# Editing a nanobody against a baculovirus protein

An arginine juts from a loop of the target, where the starting nanobody meets both its side chain and its backbone. The target is the uncharacterized 20.8 kDa protein of the FGF-VUBI intergenic region of Autographa californica nuclear polyhedrosis virus. Every structure and binding verdict here comes from computation, not experiment.

Target sequence: MWTLQQPDLYAYAVHDGAKRTKIAAFDLDGTLISSKTRSKFPKNPDDWQLLPCAHKLKRLYELGYDLVVFTNQAHLGSGKIKASDLLYKLENIKKATGVPISFYVSPNKDEHRKPDTGMWREMAKQFTHIDKEQSFYVGDAAGRINLTTGQKDFSDSDRVFAKNLSLQFYTPEQFIQLDLDL

Starting nanobody: QWQLVESGGGLVQAGGSLRLSCTASGFTISSYYTGWYRQTAGNEREWVAFIYSSGITAYADSVKGRFTISRDNAKNTVYLQMNSLKPEDTAVYYCATGRSGSGGGFSWGQGTPVTVSS

Predicted structure:
């Protein structure tokens, strides 16, 4: 099911049913899942839990979206985590959401790594047409600054990824505010 | 050092109410997102409610309309008001906080048990 399409990209493309035209795309860490601990780099493949955005995926699927995850995983490329552990984790995350999800994983610092658009381009090969105006990307690396504490996002890679693709971008909290039942 | 302390759990009859508190020390709770999770023996922790640093809230379908999450910044405390309690709400309730935009994990409290009798 999983393929290494190049030495620098892992992909799982859902093959069930006809491809749709609208993509609901998500970052993984800090968007759909968080670690159960304070570890920035959890090594236990069971150390994850769903965040609120993940509980909306079933409704998006019912509304006619194909669901896709784009995740940078530099620890895979550096060898700090094993590919088998990561794939096991992603399979269990998919099972917990209960919907078909495609995953694209960038292990290295190349054109596949967000904010570069290589993972999207590889995903797009599975589609005859993508309606980008009805598609969107959700990510927590948005370059936000908390004006009270001066705390800021560790990067803006998710926001810039969406900008490079001309996709509607939402932070997780913006996405949660959307009324999907219209 | 970050600490979260839950309180307010106990035994309550079905249809009753409880208010859980989660008080933070060592950091400013409003700078982070905060959630309530619950767990029964032998099961995974289940998401209940979230409040983002912005104040935006989200709820699991099983508790919408019955539970309300809120924050008092002056007391560095997040609350879960639980109304119309049902026996299936019986669990240990955990407060957890995490940092937006970091990709990091949660800090957890030790939990407060809630028992809803029929």
């Amino acid at each position: 099911m999983w393929t290494l399409q190049q030495p620098d990209l892992y992909a799982y493309a859902v093959h069930d049913g006809a491809k749709r035209t609208k993509i609901a795309a998500f970052d993984l860490d800090g968007t759909l899942i968080s670690s159960k601990t304070r570890s920035k780099f959890p090594k236990n493949p069971d150390d994850w839990q769903l965040l609120p955005c993940a509980h909306k995926l079933k409704r998006l699927y019912e509304l006619g979206y194909d669901l896709v995850v784009f995740t940078n995983q530099a620890h895979l490329g550096s060898g700090k985590i094993k590919a088998s552990d990561l794939l096991y984790k992603l399979e269990n995350i998919k099972k917990a959401t209960g919907v078909p999800i495609s995953f694209y994983v960038s292990p290295n610092k190349d054109e596949h790594r967000k904010p570069d658009t290589g993972m999207w381009r590889e995903m797009a090969k599975q589609f005859t047409h993508i309606d980008k105006e009805q598609s969107f990307y959700v990510g927590d690396a948005a370059g936000r600054i908390n004006l009270t504490t001066g705390q800021k996002d560790f990067s803006d890679s998710d926001r810039v990824f969406a900008k490079n693709l001309s996709l509607q971008f939402y932070t997780p909290e913006q996405f949660i505010q959307l009324d999907l039942d219209l | 050092q970050w600490q979260l302390v839950e309180s307010g759990g106990g035994l309550v009859q079905a249809g009753g109410s409880l208010r859980l508190s989660c008080t933070a020390s060592g950091f400013t709770i409003s700078s982070y997102y905060t959630g309530w999770y619950r767990q029964t023996a032998g099961n995974e922790r289940e998401w209940v409610a979230f409040i983002y640093s912005s104040g935006i809230t989200a709820y699991a379908d099983s508790v919408k309309g019955r539970f309300t999450i809120s924050r008092d910044n002056a007391k560095n405390t997040v609350y879960l008001q639980m109304n119309s309690l049902k026996p299936e709400d019986t669990a240990v309730y955990y407060c957890a906080t995490g940092r937006s935009g970091s990709g990091g994990g949660f800090s957890w409290g030790q939990g407060t048990p809630v028992t809803v009798s029929s």

Numbering runs sequentially along each chain, not by an antibody scheme. Each step edits the working design, the best nanobody so far.

## 1. Gly105→Thr

What happens if Gly105, in CDR3, which only grazes the target's Ser34–Ser39 loop, becomes threonine? Predicted affinity falls, and the edit is dropped. Thr105 rests against target Arg38 and hydrogen-bonds to its backbone, but binder Trp2, Tyr37 and Ala58 lose contacts, which may outweigh that gain.

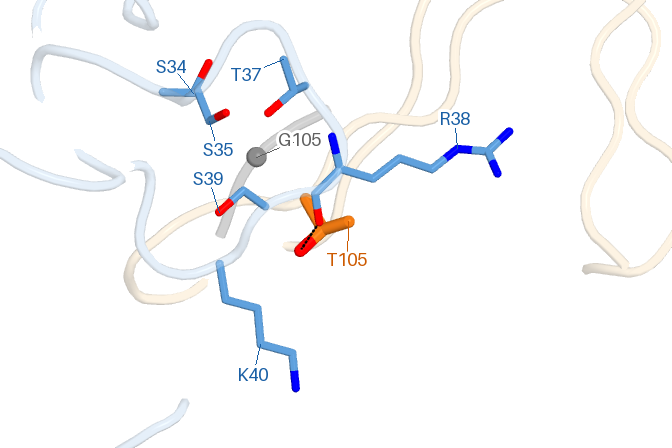
Gly105→Thr beside target Thr37, Arg38 and Ser39, with the old residue gray, the new one orange and the target blue. In every panel, a dashed line is a polar contact in that particular model; the text follows the consensus of the predictions, so the two can differ.

## 2. Thr57→Asn/Ala58→Ser/Ser107→Gln

In CDR2, Thr57 brushes target Ile176 and Ala58 packs against it, while CDR3's Ser107 hydrogen-bonds to target Arg38. How do asparagine, serine and glutamine compare? They are inferior by the score, so the start stands. Gln107 loses the hydrogen bond, and polar Ser58 hardly meets the greasy isoleucine; either could contribute.

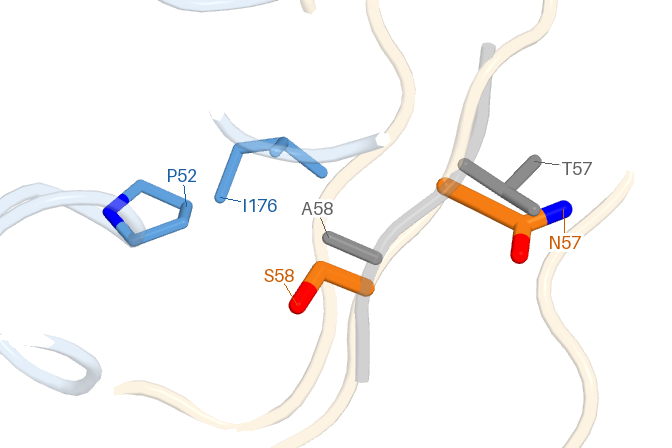
Thr57→Asn/Ala58→Ser near target Pro52 and Ile176.

## 3. Phe106→Thr

Phe106, in CDR3, lies against target Ser34, Gln49 and Leu51 while pairing backbones with the arginine's loop. What does threonine do here? Computed binding goes up, and this becomes the working design. Thr106 gives up the ring's packing but hydrogen-bonds to the backbone of target Ser35, Thr37 and Arg38. A small polar residue probably fits this polar loop more comfortably.

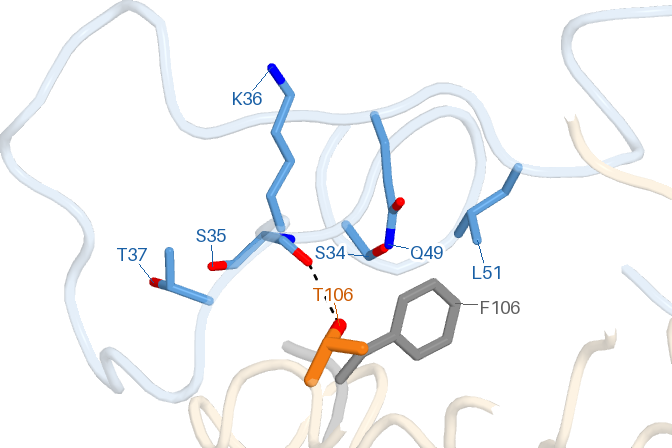
Phe106→Thr among target Ser34, Ser35, Gln49 and Leu51.

## 4. Ile56→Val/Gly105→Thr/Thr106→Phe

What if CDR2's Ile56, against target Glu173 and Gln177, shortens to valine, while loop-facing Gly105 and Thr106 become threonine and phenylalanine? The design is far less likely to bind, by the model, and is discarded. Val56 loses the glutamate, and Phe106 lacks the bonds to target Ser35 and Arg38. Undoing step 3 plausibly accounts for part of the drop.

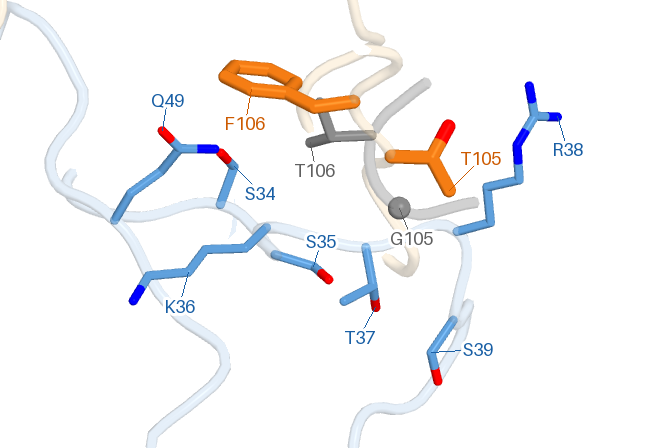
Gly105→Thr/Thr106→Phe along target Ser34–Ser39 and Gln49.

## 5. Tyr32→Arg/Ser100→His/Gly105→Leu

CDR1's Tyr32 leans on target Gln151, whereas CDR3's Ser100 and Gly105 make only glancing contact. What follows from arginine, histidine and leucine? A weaker binder is expected, so none is kept. His100 hydrogen-bonds to target Arg144 and Leu105 reaches target Ser34 and Leu51, but Arg32 finds no steady partner. The pose also shifts, obscuring the cause.

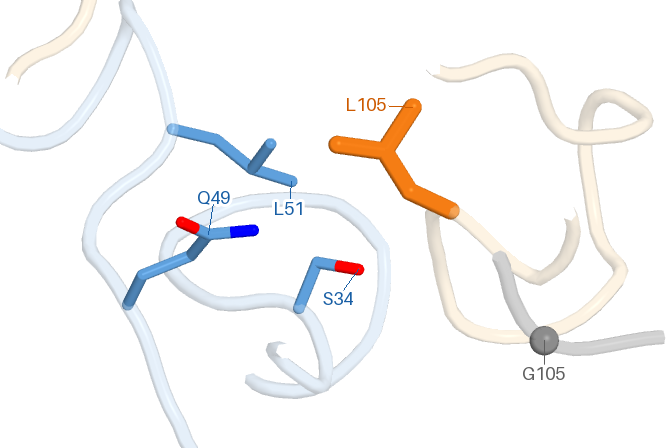
Gly105→Leu near target Ser34, Gln49 and Leu51, with the old binder overlaid on the new pose.

## 6. Ser30→Gln

Ser30, in CDR1, scarcely reaches target Asn146 and Thr149. Does a longer glutamine matter? Predicted affinity is about unchanged, and the working design stays. Gln30 settles against target Thr148 and Thr149, perhaps offset by binder Thr106 losing its backbone bond to target Arg38.

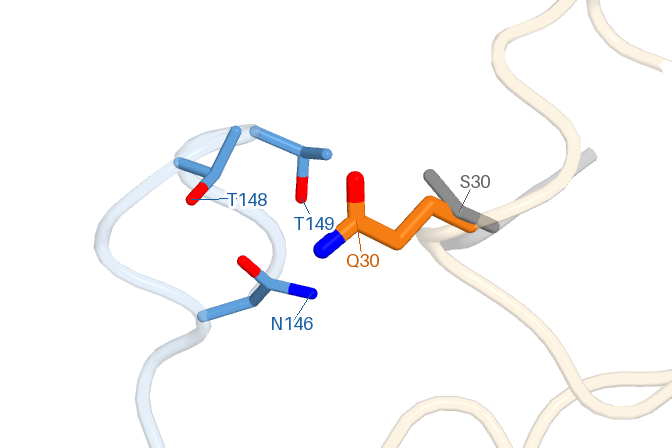
Ser30→Gln beside target Asn146, Thr148 and Thr149.

## 7. Phe50→Trp/Ile56→Arg/Gly104→Asn

CDR2's Phe50 covers target Leu51 and Pro52, Ile56 meets target Glu173 and Gln177, and CDR3's Gly104 skims target Ser39 and Lys40. How do tryptophan, arginine and asparagine fare? Computed binding goes down sharply, and the edits are dropped. The model cannot place this nanobody reliably, so contacts offer no explanation.

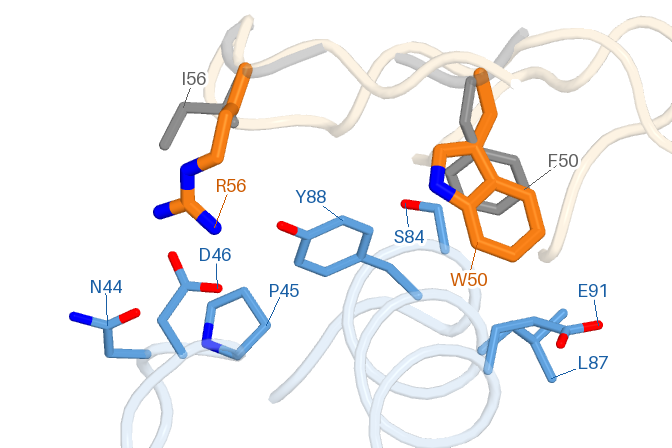
Phe50→Trp/Ile56→Arg near target Pro45, Leu87 and Tyr88, with the old binder overlaid on the new pose.

## 8. Tyr32→Gln

What if glutamine alone replaces Tyr32, the CDR1 ring against target Gln151? The result is inferior by the score, so tyrosine stays. Gln32 hardly touches that partner, and binder Ser31 trades its hydrogen bond with target Thr149 for bonds to Gln151. The broad ring likely supplies packing that a flexible amide cannot.

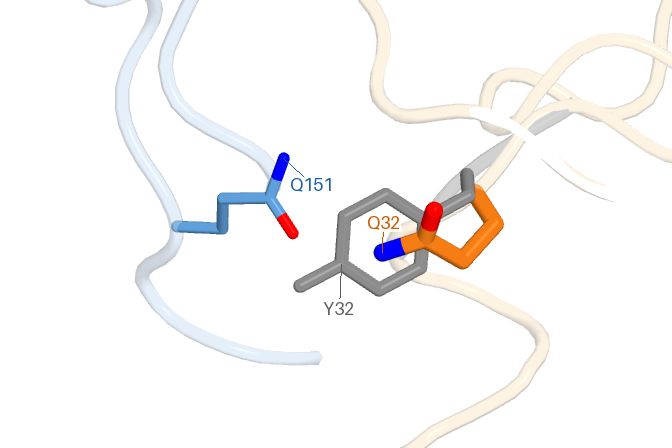
Tyr32→Gln beside target Gln151.

## 9. Ser31→Thr/Ile56→Lys/Ser107→Trp

CDR1's Ser31 hydrogen-bonds to target Thr149, Ile56 rests on target Glu173 and Gln177, and Ser107 now just brushes target Arg38. What do threonine, lysine and tryptophan bring? Predicted affinity falls, and none is retained. Trp107 packs against the arginine, but Thr31 loses the hydrogen bond and Lys56 forms no salt bridge with the glutamate. Repulsion between binder Arg45 and target Lys36 may add to the cost.

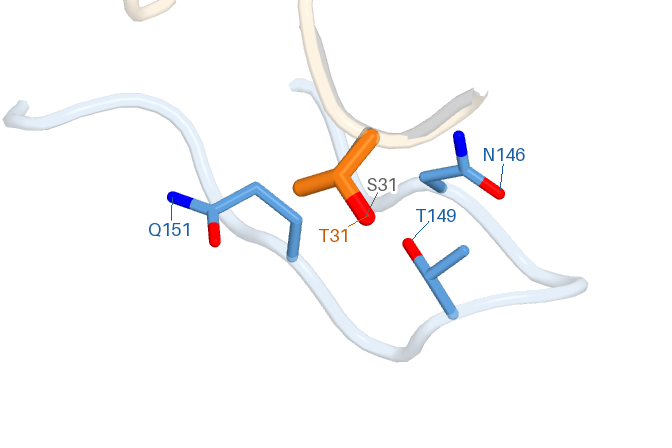
Ser31→Thr near target Asn146, Thr149 and Gln151.

## 10. Phe50→Leu/Tyr52→Met/Gly101→Leu

In CDR2, Phe50 sits on target Leu51 and Pro52, and Tyr52 on target Pro172, Glu173 and Ile176; in CDR3, Gly101's backbone bonds to target Asp140. What if they become leucine, methionine and leucine? A much weaker binder is expected, and it is set aside. No trustworthy pose emerges, so blaming the lost rings is only a guess.

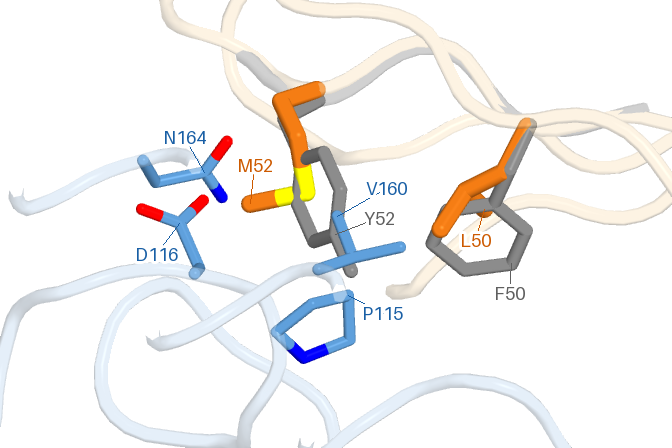
Phe50→Leu/Tyr52→Met near target Pro115, Asp116, Val160 and Asn164, with the old binder overlaid on the new pose.

## 11. Ser31→Gly/Gly103→Ser/Thr106→Tyr

Ser31 bonds to target Thr149, CDR3's Gly103 grazes target Lys40, and Thr106 bonds to the arginine's loop. How do glycine, serine and tyrosine compare? They are far inferior by the score and are left behind. Gly31 loses its hydrogen bond, and Tyr106 keeps only the one to target Arg38, again suggesting that a ring fits poorly there.

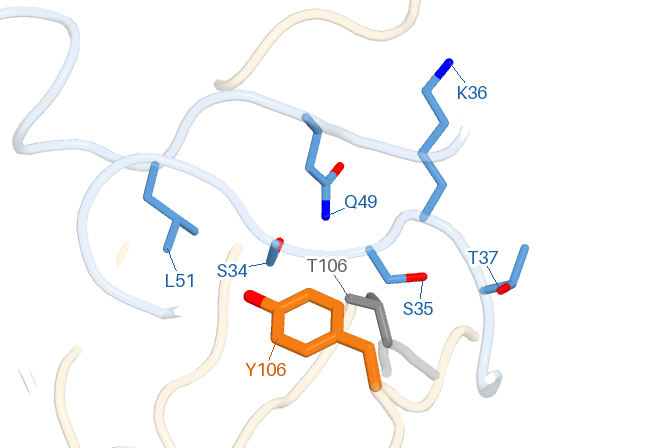
Thr106→Tyr among target Ser34–Thr37, Gln49 and Leu51.

## 12. Ser100→Asn/Gly103→Gln/Gly104→Trp

In CDR3, Ser100 lightly touches target Gly30 and Asp140, and Gly103 and Gly104 skirt target Lys40. What comes of asparagine, glutamine and tryptophan? Computed binding probably goes down, so the working design stands. Gln103 meets the lysine and Trp104 covers target Asp29, Gly30 and Asp140, while binder Ser31 loses its bond to target Thr149. These mixed changes give no clear reason.

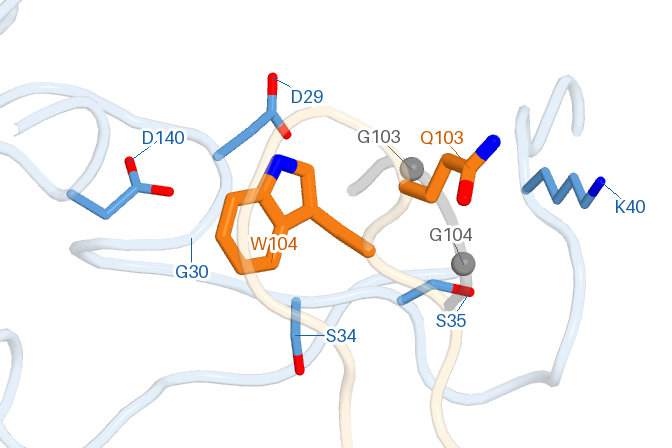
Gly103→Gln/Gly104→Trp near target Asp29, Lys40 and Asp140, with the old binder overlaid on the new pose.

## 13. Tyr33→Asn/Ser100→Thr/Gly105→Pro

CDR1's Tyr33 hydrogen-bonds to target Ser34 and lies against target Leu51, while Ser100 and Gly105 are hardly engaged. What about asparagine, threonine and proline? By the model, this design is less likely to bind, and it is dropped. Pro105 packs along target Arg38–Lys40, but Asn33 holds nothing steadily, possibly because it is too short.

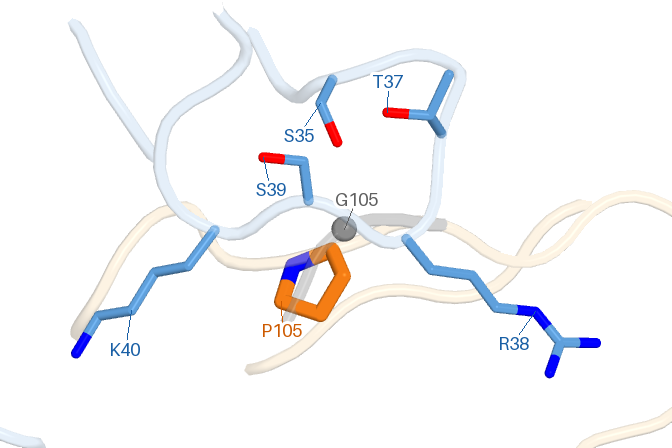
Gly105→Pro beside target Arg38, Ser39 and Lys40.

## 14. Gly98→His/Ser102→Asp/Gly104→Leu

Within CDR3, Gly98 has no steady partner, Ser102 brushes target Phe154, and Gly104 skims target Ser39 and Lys40. How do histidine, aspartate and leucine fare? Predicted affinity rises, and all three join the working design. His98 hydrogen-bonds to target Ser34, Asp102 forms a salt bridge with target Lys40, and Leu104 nestles against target Asp29, Ser34, Ser35 and Pro42. Adding contacts without losing others likely explains the shared gain.

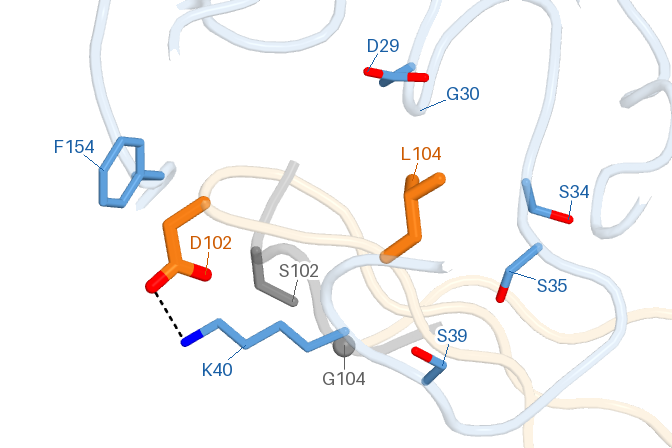
Ser102→Asp/Gly104→Leu near target Asp29, Ser34, Lys40 and Phe154, with the old binder overlaid on the new pose.

## 15. Asp102→Phe

What if Asp102, paired with target Lys40 and touching target Phe154, becomes phenylalanine? Computed binding goes down, so aspartate stays. The ring turns to target Gln151 instead, and binder Leu104 loses target Ser34. A small acidic residue seems better suited beside the lysine.

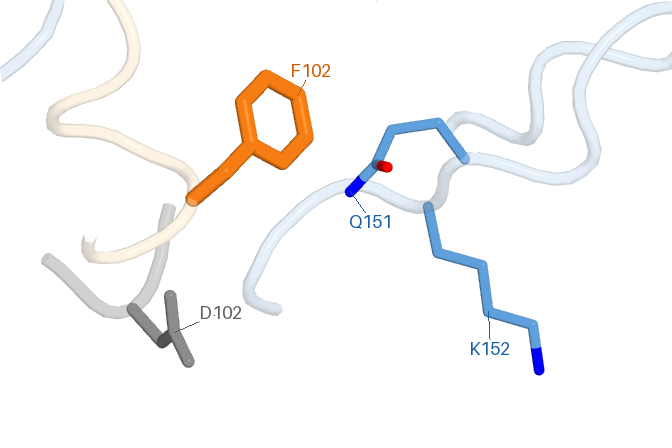
Asp102→Phe near target Gln151 and Lys152, with the old binder overlaid on the new pose.

## 16. Ser30→Asn/Ile56→Val/Gly105→Thr

Ser30 grazes target Asn146, Ile56 meets target Glu173 and Gln177, and Gly105's backbone now bonds to target Ser35. What do asparagine, valine and threonine change? A stronger binder is expected, and all three are kept. Asn30's backbone bonds to target Asn146, Val56 retains both partners, and Thr105 packs against target Arg38 and Lys40, although binder His98 loses contacts. Thr105 lowered the score in step 1, so either the remodelled CDR3 accommodates it or its companions compensate.

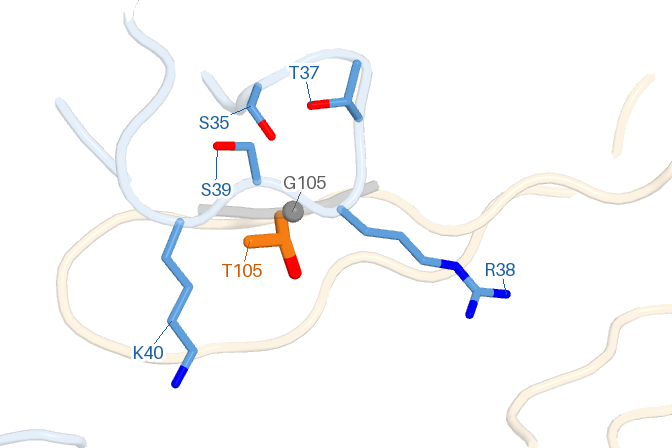
Gly105→Thr beside target Ser35, Arg38 and Lys40.

## The resulting design

The design from step 16 is the best overall, far superior to the start by the score, with a confidently predicted interface. It carries Ser30→Asn/Ile56→Val/Gly98→His/Ser102→Asp/Gly104→Leu/Gly105→Thr/Phe106→Thr.

Final sequence: QWQLVESGGGLVQAGGSLRLSCTASGFTINSYYTGWYRQTAGNEREWVAFIYSSGVTAYADSVKGRFTISRDNAKNTVYLQMNSLKPEDTAVYYCATHRSGDGLTTSWGQGTPVTVSS

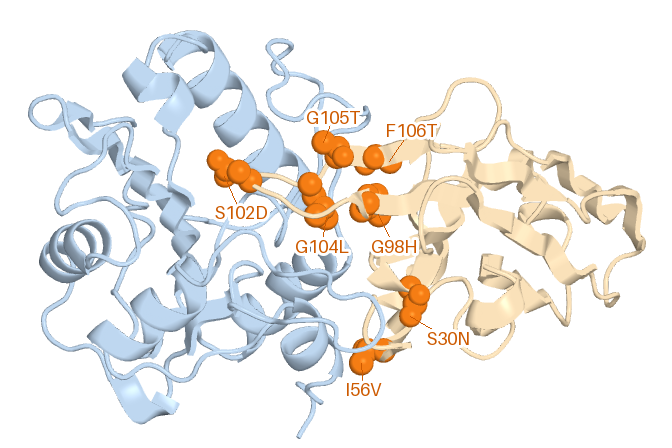
The whole final complex, with the target pale blue, the binder pale orange and side chains that differ from the start as orange spheres.

## What this target wants

The predictions favor a CDR3 that hydrogen-bonds along the backbone of the target's Ser34–Arg38 stretch, with small, polar Thr106 at its centre and Leu104 and Thr105 packing alongside. They prefer aspartate to phenylalanine at binder position 102, although in the final model it touches target Phe154 without the salt bridge.

Elsewhere they favor keeping aromatic Trp47, Phe50 and Tyr52 over the target's patches around Pro52 and Ile176, a branched hydrophobic residue at binder position 56, and Ser31 bonded to target Thr149. Single edits support Thr106, Asp102 and Tyr32; the other preferences rest on contacts and grouped edits.

The predictions discourage rings at binder positions 102 and 106 and replacing Tyr32 with a flexible polar residue. Less certainly, they also discourage disturbing the CDR2 aromatics or putting a positive charge at position 56.